# Side-chain changes in a minibinder for a Rhodocyclales chemotaxis protein

The target is a chemotaxis protein from Rhodocyclales, possibly just one domain of it.

Target sequence: MQNELNGLSALSAAAWEIEAHVSNVERLGAGLGALAALLQASDEEMTMGHSDIPVLHGVGCLVEALGLRIRAHGAQIGDHAHQIRVMSNAGTQS

Starting binder: MSKKDKKLKKIAKKLKAKFKAIVDEFDEAKRVIEKILKENFADEEEPNELVEALIEALNAVGDALEKNESLLDAIVDALDKQDKKKK

In silico complex, binder last:
């Protein structure tokens, strides 16, 4: 049996799964960015009787930064997983 | 082939290190955000819909990151098994 081909096939499958899940992480990061915009725009309609506007705006800024970092890291992870998949498939072209 | 396997292992370890950094950063940011939300909204008479949506989104991102971390561990383990069989 060709253990290297089986190992490369398992590696390619795992890398493919990571590429699929990273796409979901990137979309969730974009969703955090959309929520951040709503939080930053949130005002007196949502905070009647409380001075919560600076808190929601501040949390929005944190969520915006987090969303951007999640998308950036996701893209980097996706690039590396794609590279692994391509290298693994070069040995086992279907 | 051995050189190809070593390059794959190096890339996979870089990927694991990058993913751990994301997980650590996300966990810390989530903790800070949740603390702020708890301090300012935990005893509110009416739920804030944006706050609830944010909590749900943070949980969803955390779950997705956990799944990817498990898959990455499998990649590194498969590469380590290849090295041992060659020896």
């Amino acid at each position: 049996m060709q253990n290297e081909l089986n190992g490369l096939s398992a590696l390619s499958a795992a890398a493919w799964e990571i590429e699929a899940h990273v796409s979901n992480v990137e979309r969730l990061g974009a969703g955090l960015g959309a929520l951040a915009a709503l939080l930053q725009a949130s005002d007196e309609e949502m905070t009647m009787g409380h001075s919560d506007i600076p808190v929601l705006h501040g949390v929005g800024c944190l969520v915006e930064a987090l969303g951007l970092r999640i998308r950036a890291h996701g893209a980097q992870i996706g690039d590396h997983a794609h590279q692994i998949r391509v290298m693994s498939n070069a040995g086992t072209q279907s | 082939m051995s050189k190809k396997d070593k390059k794959l292992k190096k890339i996979a370890k870089k990927l694991k290190a990058k993913f751990k950094a994301i997980v650590d950063e996300f966990d810390e940011a989530k903790r800070v955000i949740e603390k702020i939300l708890k301090e300012n909204f935990a005893d509110e008479e009416e739920p804030n819909e944006l706050v609830e949506a944010l909590i749900e989104a943070l949980n969803a991102v955390g779950d997705a990151l956990e799944k990817n971390e498990s898959l990455l561990d499998a990649i590194v383990d498969a590469l380590d098994k290849q090295d041992k069989k060659k020896k």

Every structure and binding effect here is a computed estimate, and none has been measured.

## K4F/L50G/I75K

All told, the K4F/L50G/I75K mutant is predicted to bind more weakly than the starting binder. Neither docks reliably in the model, so contacts cannot explain the difference. In general, glycine destabilizes helices, which may matter at position 50 in the binder's second helix. The starting binder remains the working design.

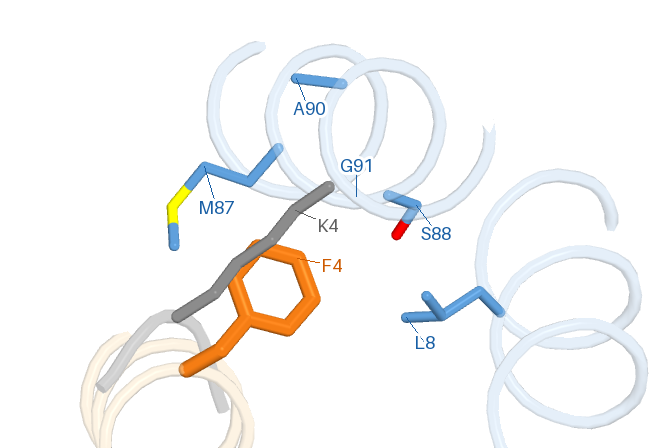
K4F near target Leu8, Met87 and Ser88, with the old side chain in gray, the new one in orange and target residues in blue. These views use one predicted model apiece and draw its polar contacts as dashes; the description keeps to bonds found in a majority of the models.

## K4Q/E44A

Following K4Q/E44A, the binder is expected to bind about as well as before. Removing a positive charge from its first helix and a negative one from a loop leaves its placement unresolved. Neither change is kept.

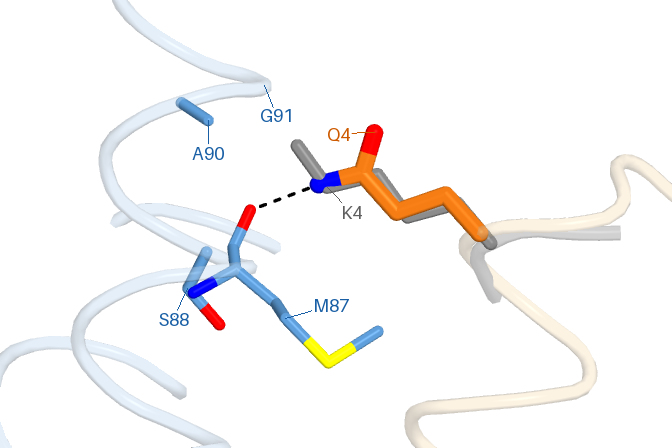
K4Q near target Met87, Ser88, Ala90 and Gly91.

## L8D/N40Q/N68S

For L8D/N40Q/N68S, the computed call on binding is unfavorable. Aspartate puts a charge in place of a hydrophobic group in the binder's first helix, while the other swaps stay polar. With no dependable complex to inspect, the cause is unclear, and the mutant is dropped.

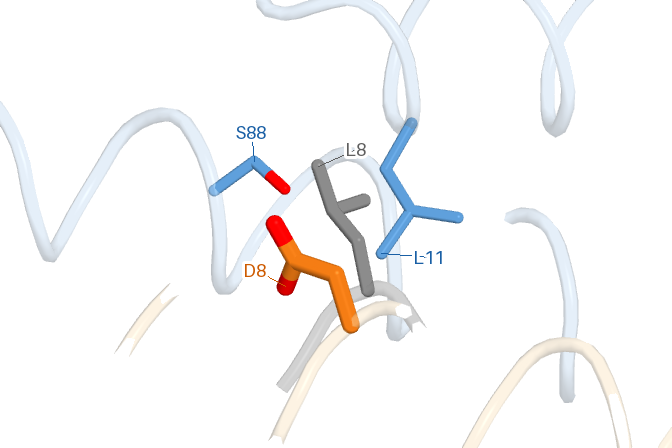
L8D near target Leu11 and Ser88, with the old binder laid onto the new pose.

## L50N/K67E

At a glance, L50N/K67E seems to hurt predicted binding. The binder's second helix loses a leucine and has one charge reversed, but the docking is too uncertain to connect either to the result. The working design stands.

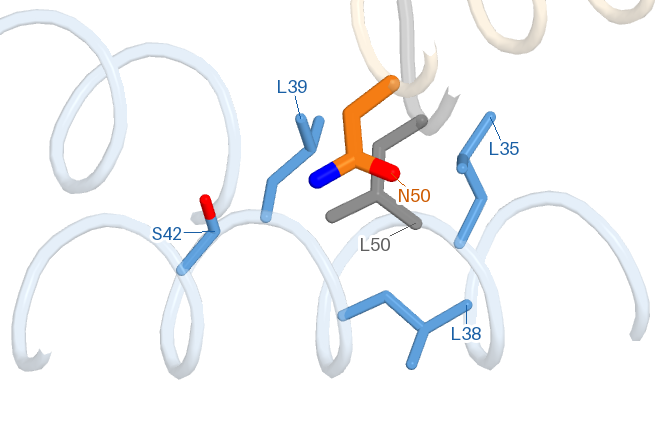
L50N near target Leu35, Leu38, Leu39 and Ser42.

## L37D/F41N/E44K

Incorporating L37D/F41N/E44K is expected to reduce affinity. Two hydrophobic residues late in the binder's first helix turn polar, and a loop charge flips. Losing nonpolar surface could be the cost, though there are no trustworthy contacts to check. All three are discarded.

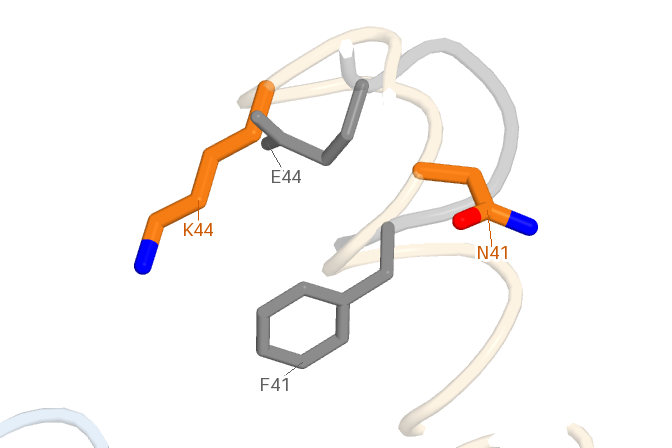
F41N and E44K, with the old binder laid onto the new pose and no target residue close enough to draw.

## M1V/A12Y/L54F

Overall, the M1V/A12Y/L54F mutant binds more weakly in the model. Besides altering the binder's first residue, it adds an aromatic ring to each helix. The extra bulk yields no convincing binding mode, and the changes are set aside.

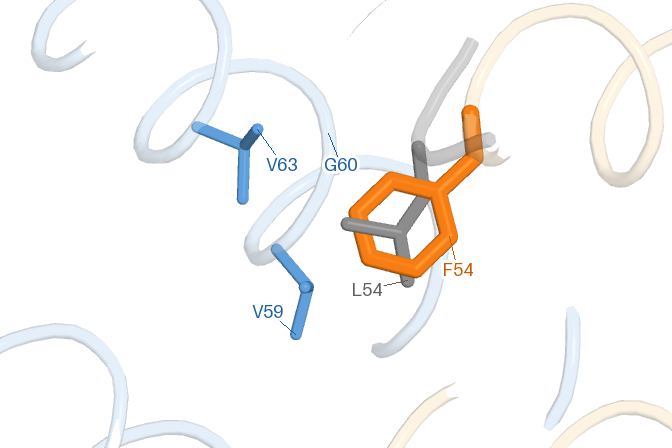
L54F near target Val59, Gly60 and Val63, with the old binder laid onto the new pose.

## K4Q/I33S/L58S

After K4Q/I33S/L58S, predicted binding is weaker, and again no reliable contacts show why. K4Q appeared earlier in a neutral mutant, so suspicion leans toward the serines, which each remove a hydrophobic side chain from a binder helix. Nothing carries forward.

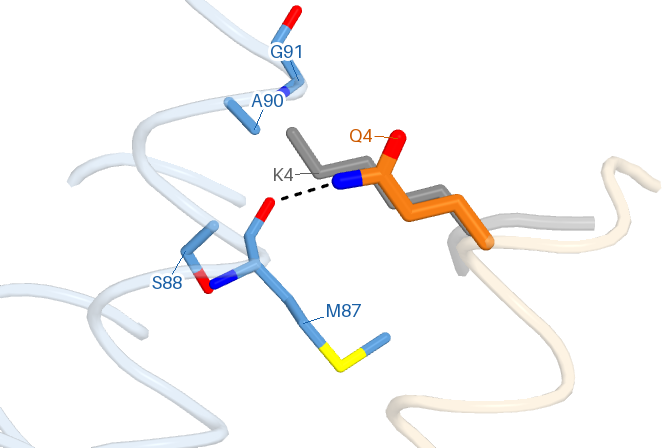
K4Q near target Met87, Ser88, Ala90 and Gly91.

## A57L/N68I

The predicted verdict on A57L/N68I is strongly favorable. The binder now settles into a well-defined position on the target. From its second helix, Leu57 rests against target Leu28, Gly31 and Leu32, while Ile68 meets target His21 and Val22.

A small alanine and a polar asparagine have become larger hydrophobic residues, which plausibly anchor the helix along this mostly nonpolar stretch. Their individual shares are unknown. The pair becomes the working design.

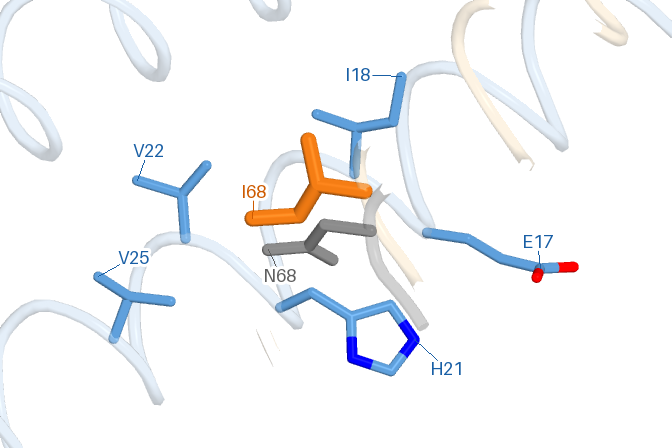
N68I near target Glu17, Ile18, His21, Val22 and Val25.

## L8F/I33L/L57T

A quick look at L8F/I33L/L57T suggests a large loss of predicted binding. In the working design, binder Leu8 touches target Ile84 and Met87, binder Ile33 touches target Leu62, and binder Leu57 covers the target patch around Leu28 and Leu32.

The mutant no longer docks reliably. Threonine may be too short and polar for that patch, but the altered shapes at 8 and 33 could also be responsible. It is rejected.

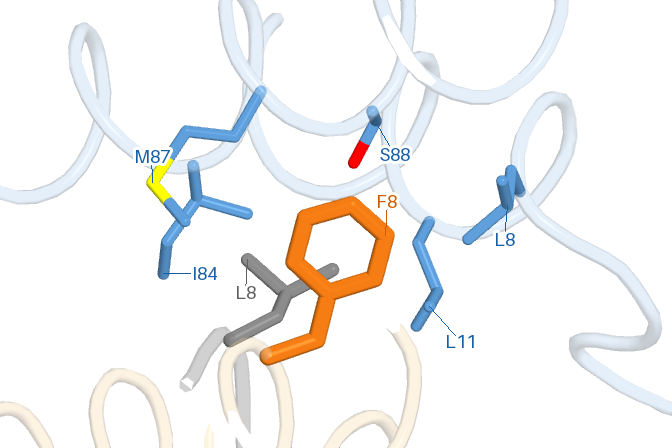
L8F near target Leu8, Leu11, Ile84, Met87 and Ser88.

## A29S/I75W

Introducing A29S/I75W is predicted to reduce affinity sharply. Binder Ala29 had sat against target Leu66, and binder Ile75 against target Leu11 and Ala14. Now the model cannot place the binder with confidence. A hydroxyl may be unwelcome beside leucine, or tryptophan may be too bulky between the helices. Neither is kept.

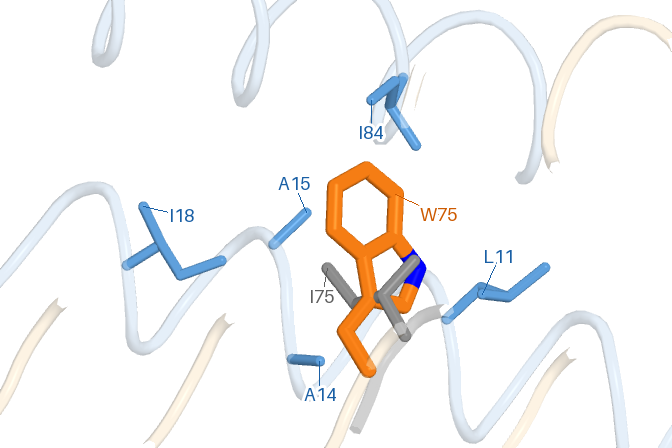
I75W near target Leu11, Ala14, Ala15, Ile18 and Ile84.

## F41H/K67M

Taken together, F41H/K67M gives much weaker computed binding. Phe41, at the end of the binder's first helix, lies against target Ser51, Val55 and Leu56, whereas histidine only grazes the last two. Binder Met67 retains the lysine's contact with target His21, and binder Glu25 gains contact with target Arg69.

The more polar ring at 41 is the likelier culprit, given its poorer contact with a hydrophobic surface. The working design is unchanged.

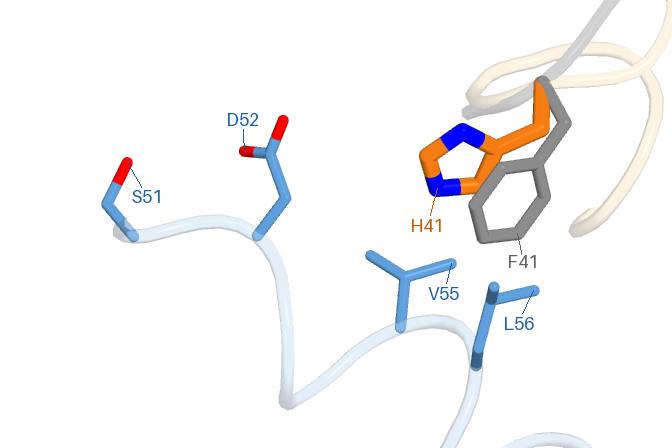
F41H near target Ser51, Asp52, Val55 and Leu56.

## K4L/I22F/Q82L

Following K4L/I22F/Q82L, the binder is predicted to bind more strongly. Binder Leu4 gives up the lysine's hydrogen bond to the backbone of target Met87, but still touches that residue and adds target Leu8. At binder position 22, isoleucine met target His73 and Ile77, while phenylalanine reaches Val25, Ile70 and His73.

Binder Gln82 only brushed target Gly7 and Leu8, and its leucine replacement leans on target Glu4. Elsewhere, binder Lys14 and Lys18 pick up target His80, while binder Leu65 loses target Val25. Better nonpolar coverage may explain the gain, though no single change can be credited. All three join the working design.

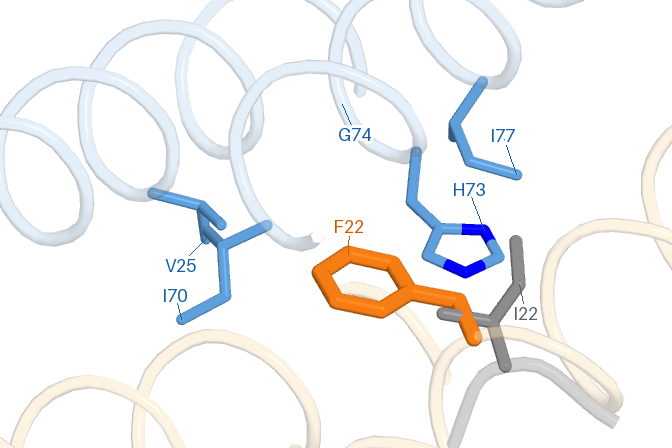
I22F near target Val25, Ile70, His73, Gly74 and Ile77.

## K18D/E25D

K18D/E25D is judged strongly unfavorable for predicted binding. Binder Lys18 had lain against target His80, but the short aspartate only skims target Gln76. Binder Asp25 keeps the glutamate's salt bridge to target Arg69, yet loses the close fit against it and the hydrogen bond to target His73.

Binder Leu65 regains target Val25, but binder Lys14, Phe22 and Leu57 all shed contacts. Shorter side chains may leave this polar stretch poorly covered. The mutant is dropped.

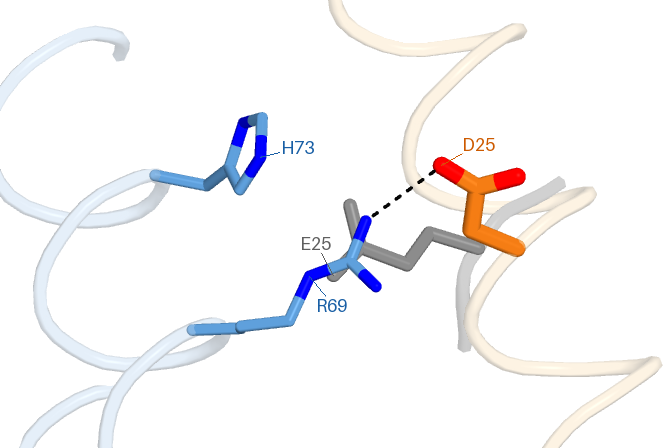
E25D near target Arg69 and His73.

## I11V/K85A

On a quick pass, I11V/K85A looks neutral for predicted binding. Binder Val11 reaches the same target residues as isoleucine did: His80, Gln83, Ile84 and Met87. Binder Ala85 largely gives up the lysine's contact with target Asn3, which suggests that this peripheral contact matters little. With no gain, neither is adopted.

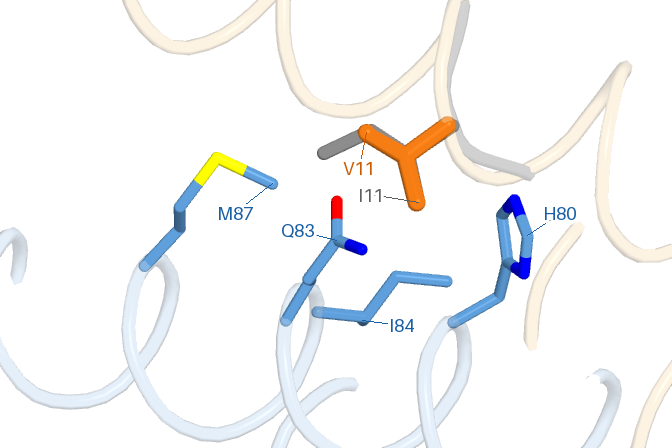
I11V near target His80, Gln83, Ile84 and Met87.

## A12V/N48P/I75V

Adding A12V/N48P/I75V is expected to leave affinity about the same. Binder Val12 fits more closely against target Ile84 than alanine did, and binder Val75 preserves the contacts with target Leu11 and Ala14. In the binder's loop, Pro48 trades faint contact with target Thr47 and Leu56 for equally faint contact with Ser51.

Meanwhile, binder Leu57 loses target Leu35 and binder Leu72 loses target Ile18. Small gains and losses may cancel, and the working design stays.

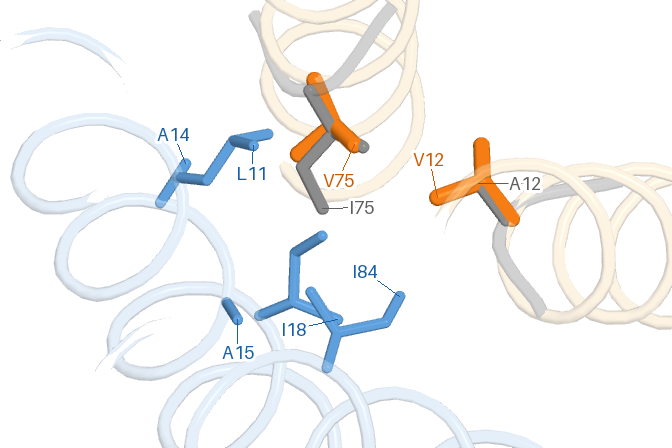
I75V and A12V near target Leu11, Ala14, Ala15, Ile18 and Ile84.

## E25D/L79Q

All told, the E25D/L79Q mutant binds no differently in the model. This time binder Asp25 keeps the close fit and salt bridge with target Arg69, plus the hydrogen bond to target His73. Binder Gln79 touches target Leu11 as leucine did, and binder Phe22 adds target Ile77.

Aspartate can apparently serve at 25, which points toward K18D, or the combination, as the problem in K18D/E25D. Neither change is carried forward.

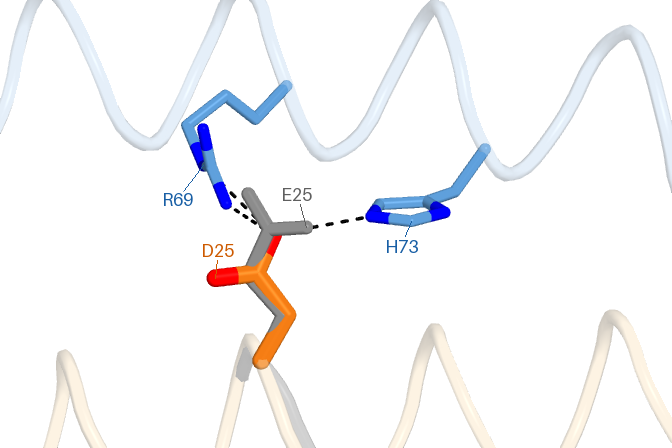
E25D near target Arg69 and His73.

## F41H/L58K

After F41H/L58K, predicted binding is far weaker. Binder Phe41 had covered target Val55 and Leu56, while binder Leu58 lay just within reach of target Leu32 and Leu66. The mutant has no dependable docking position.

Both F41H mutants fare badly, which implicates histidine without isolating it, since a lysine near those leucines could also be costly. The pair is rejected.

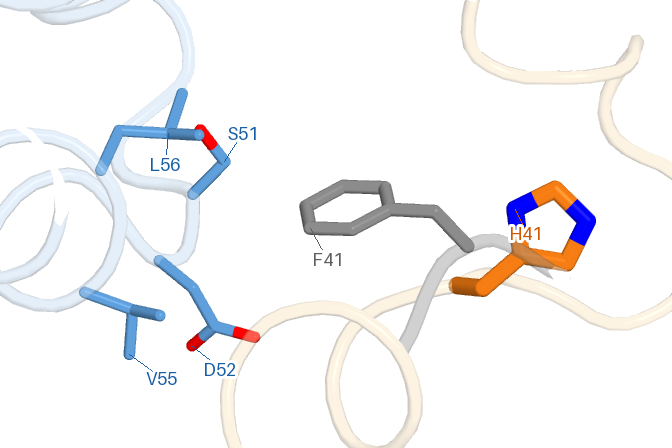
F41H near target Ser51, Asp52, Val55 and Leu56.

## The final design

The best design carries K4L/I22F/A57L/N68I/Q82L. It is predicted to bind far better than the starting binder, with a confidently modelled interface.

Final sequence: MSKLDKKLKKIAKKLKAKFKAFVDEFDEAKRVIEKILKENFADEEEPNELVEALIELLNAVGDALEKIESLLDAIVDALDKLDKKKK

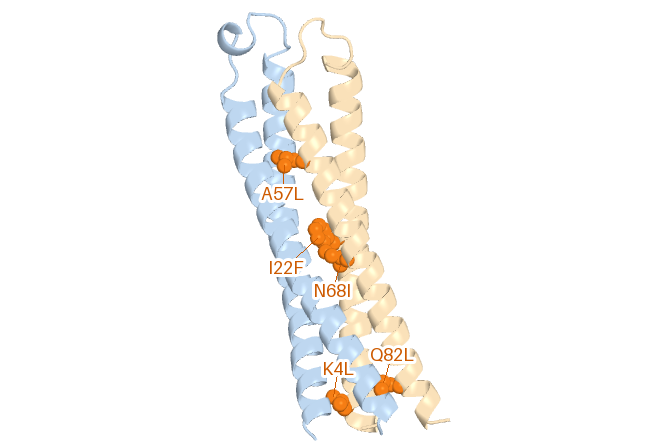
The final complex, with the target in pale blue, the binder in pale orange and side chains that differ from the start as orange spheres.

## What this target wants

The predictions favor a long hydrophobic face spread over both binder helices. On the second, they favor large aliphatic residues at 57 and 68, the pair that came with the largest gain, facing target Leu32 and Leu35 and target Ile18, His21 and Val22. A modest isoleucine or valine suits 75, beside target Leu11 and Ala14. Leucine at 82 is part of the other improving set.

On the binder's first helix, they favor leucines at 4 and 8 and isoleucine or valine at 11, around target Met87. Phenylalanine suits 22, against target Ile70 and His73, and 41, against target Val55 and Leu56. The polar stretch appears to want a long lysine at binder position 18 beside target His80, and an acid at 25 for target Arg69.

The changes to avoid, though each was tested only in combination, are polar residues at binder positions 29, 41, 57 and 58, aspartate at 18, and bulky rings at 8 and 75. Positions 48, 79 and 85 look more forgiving.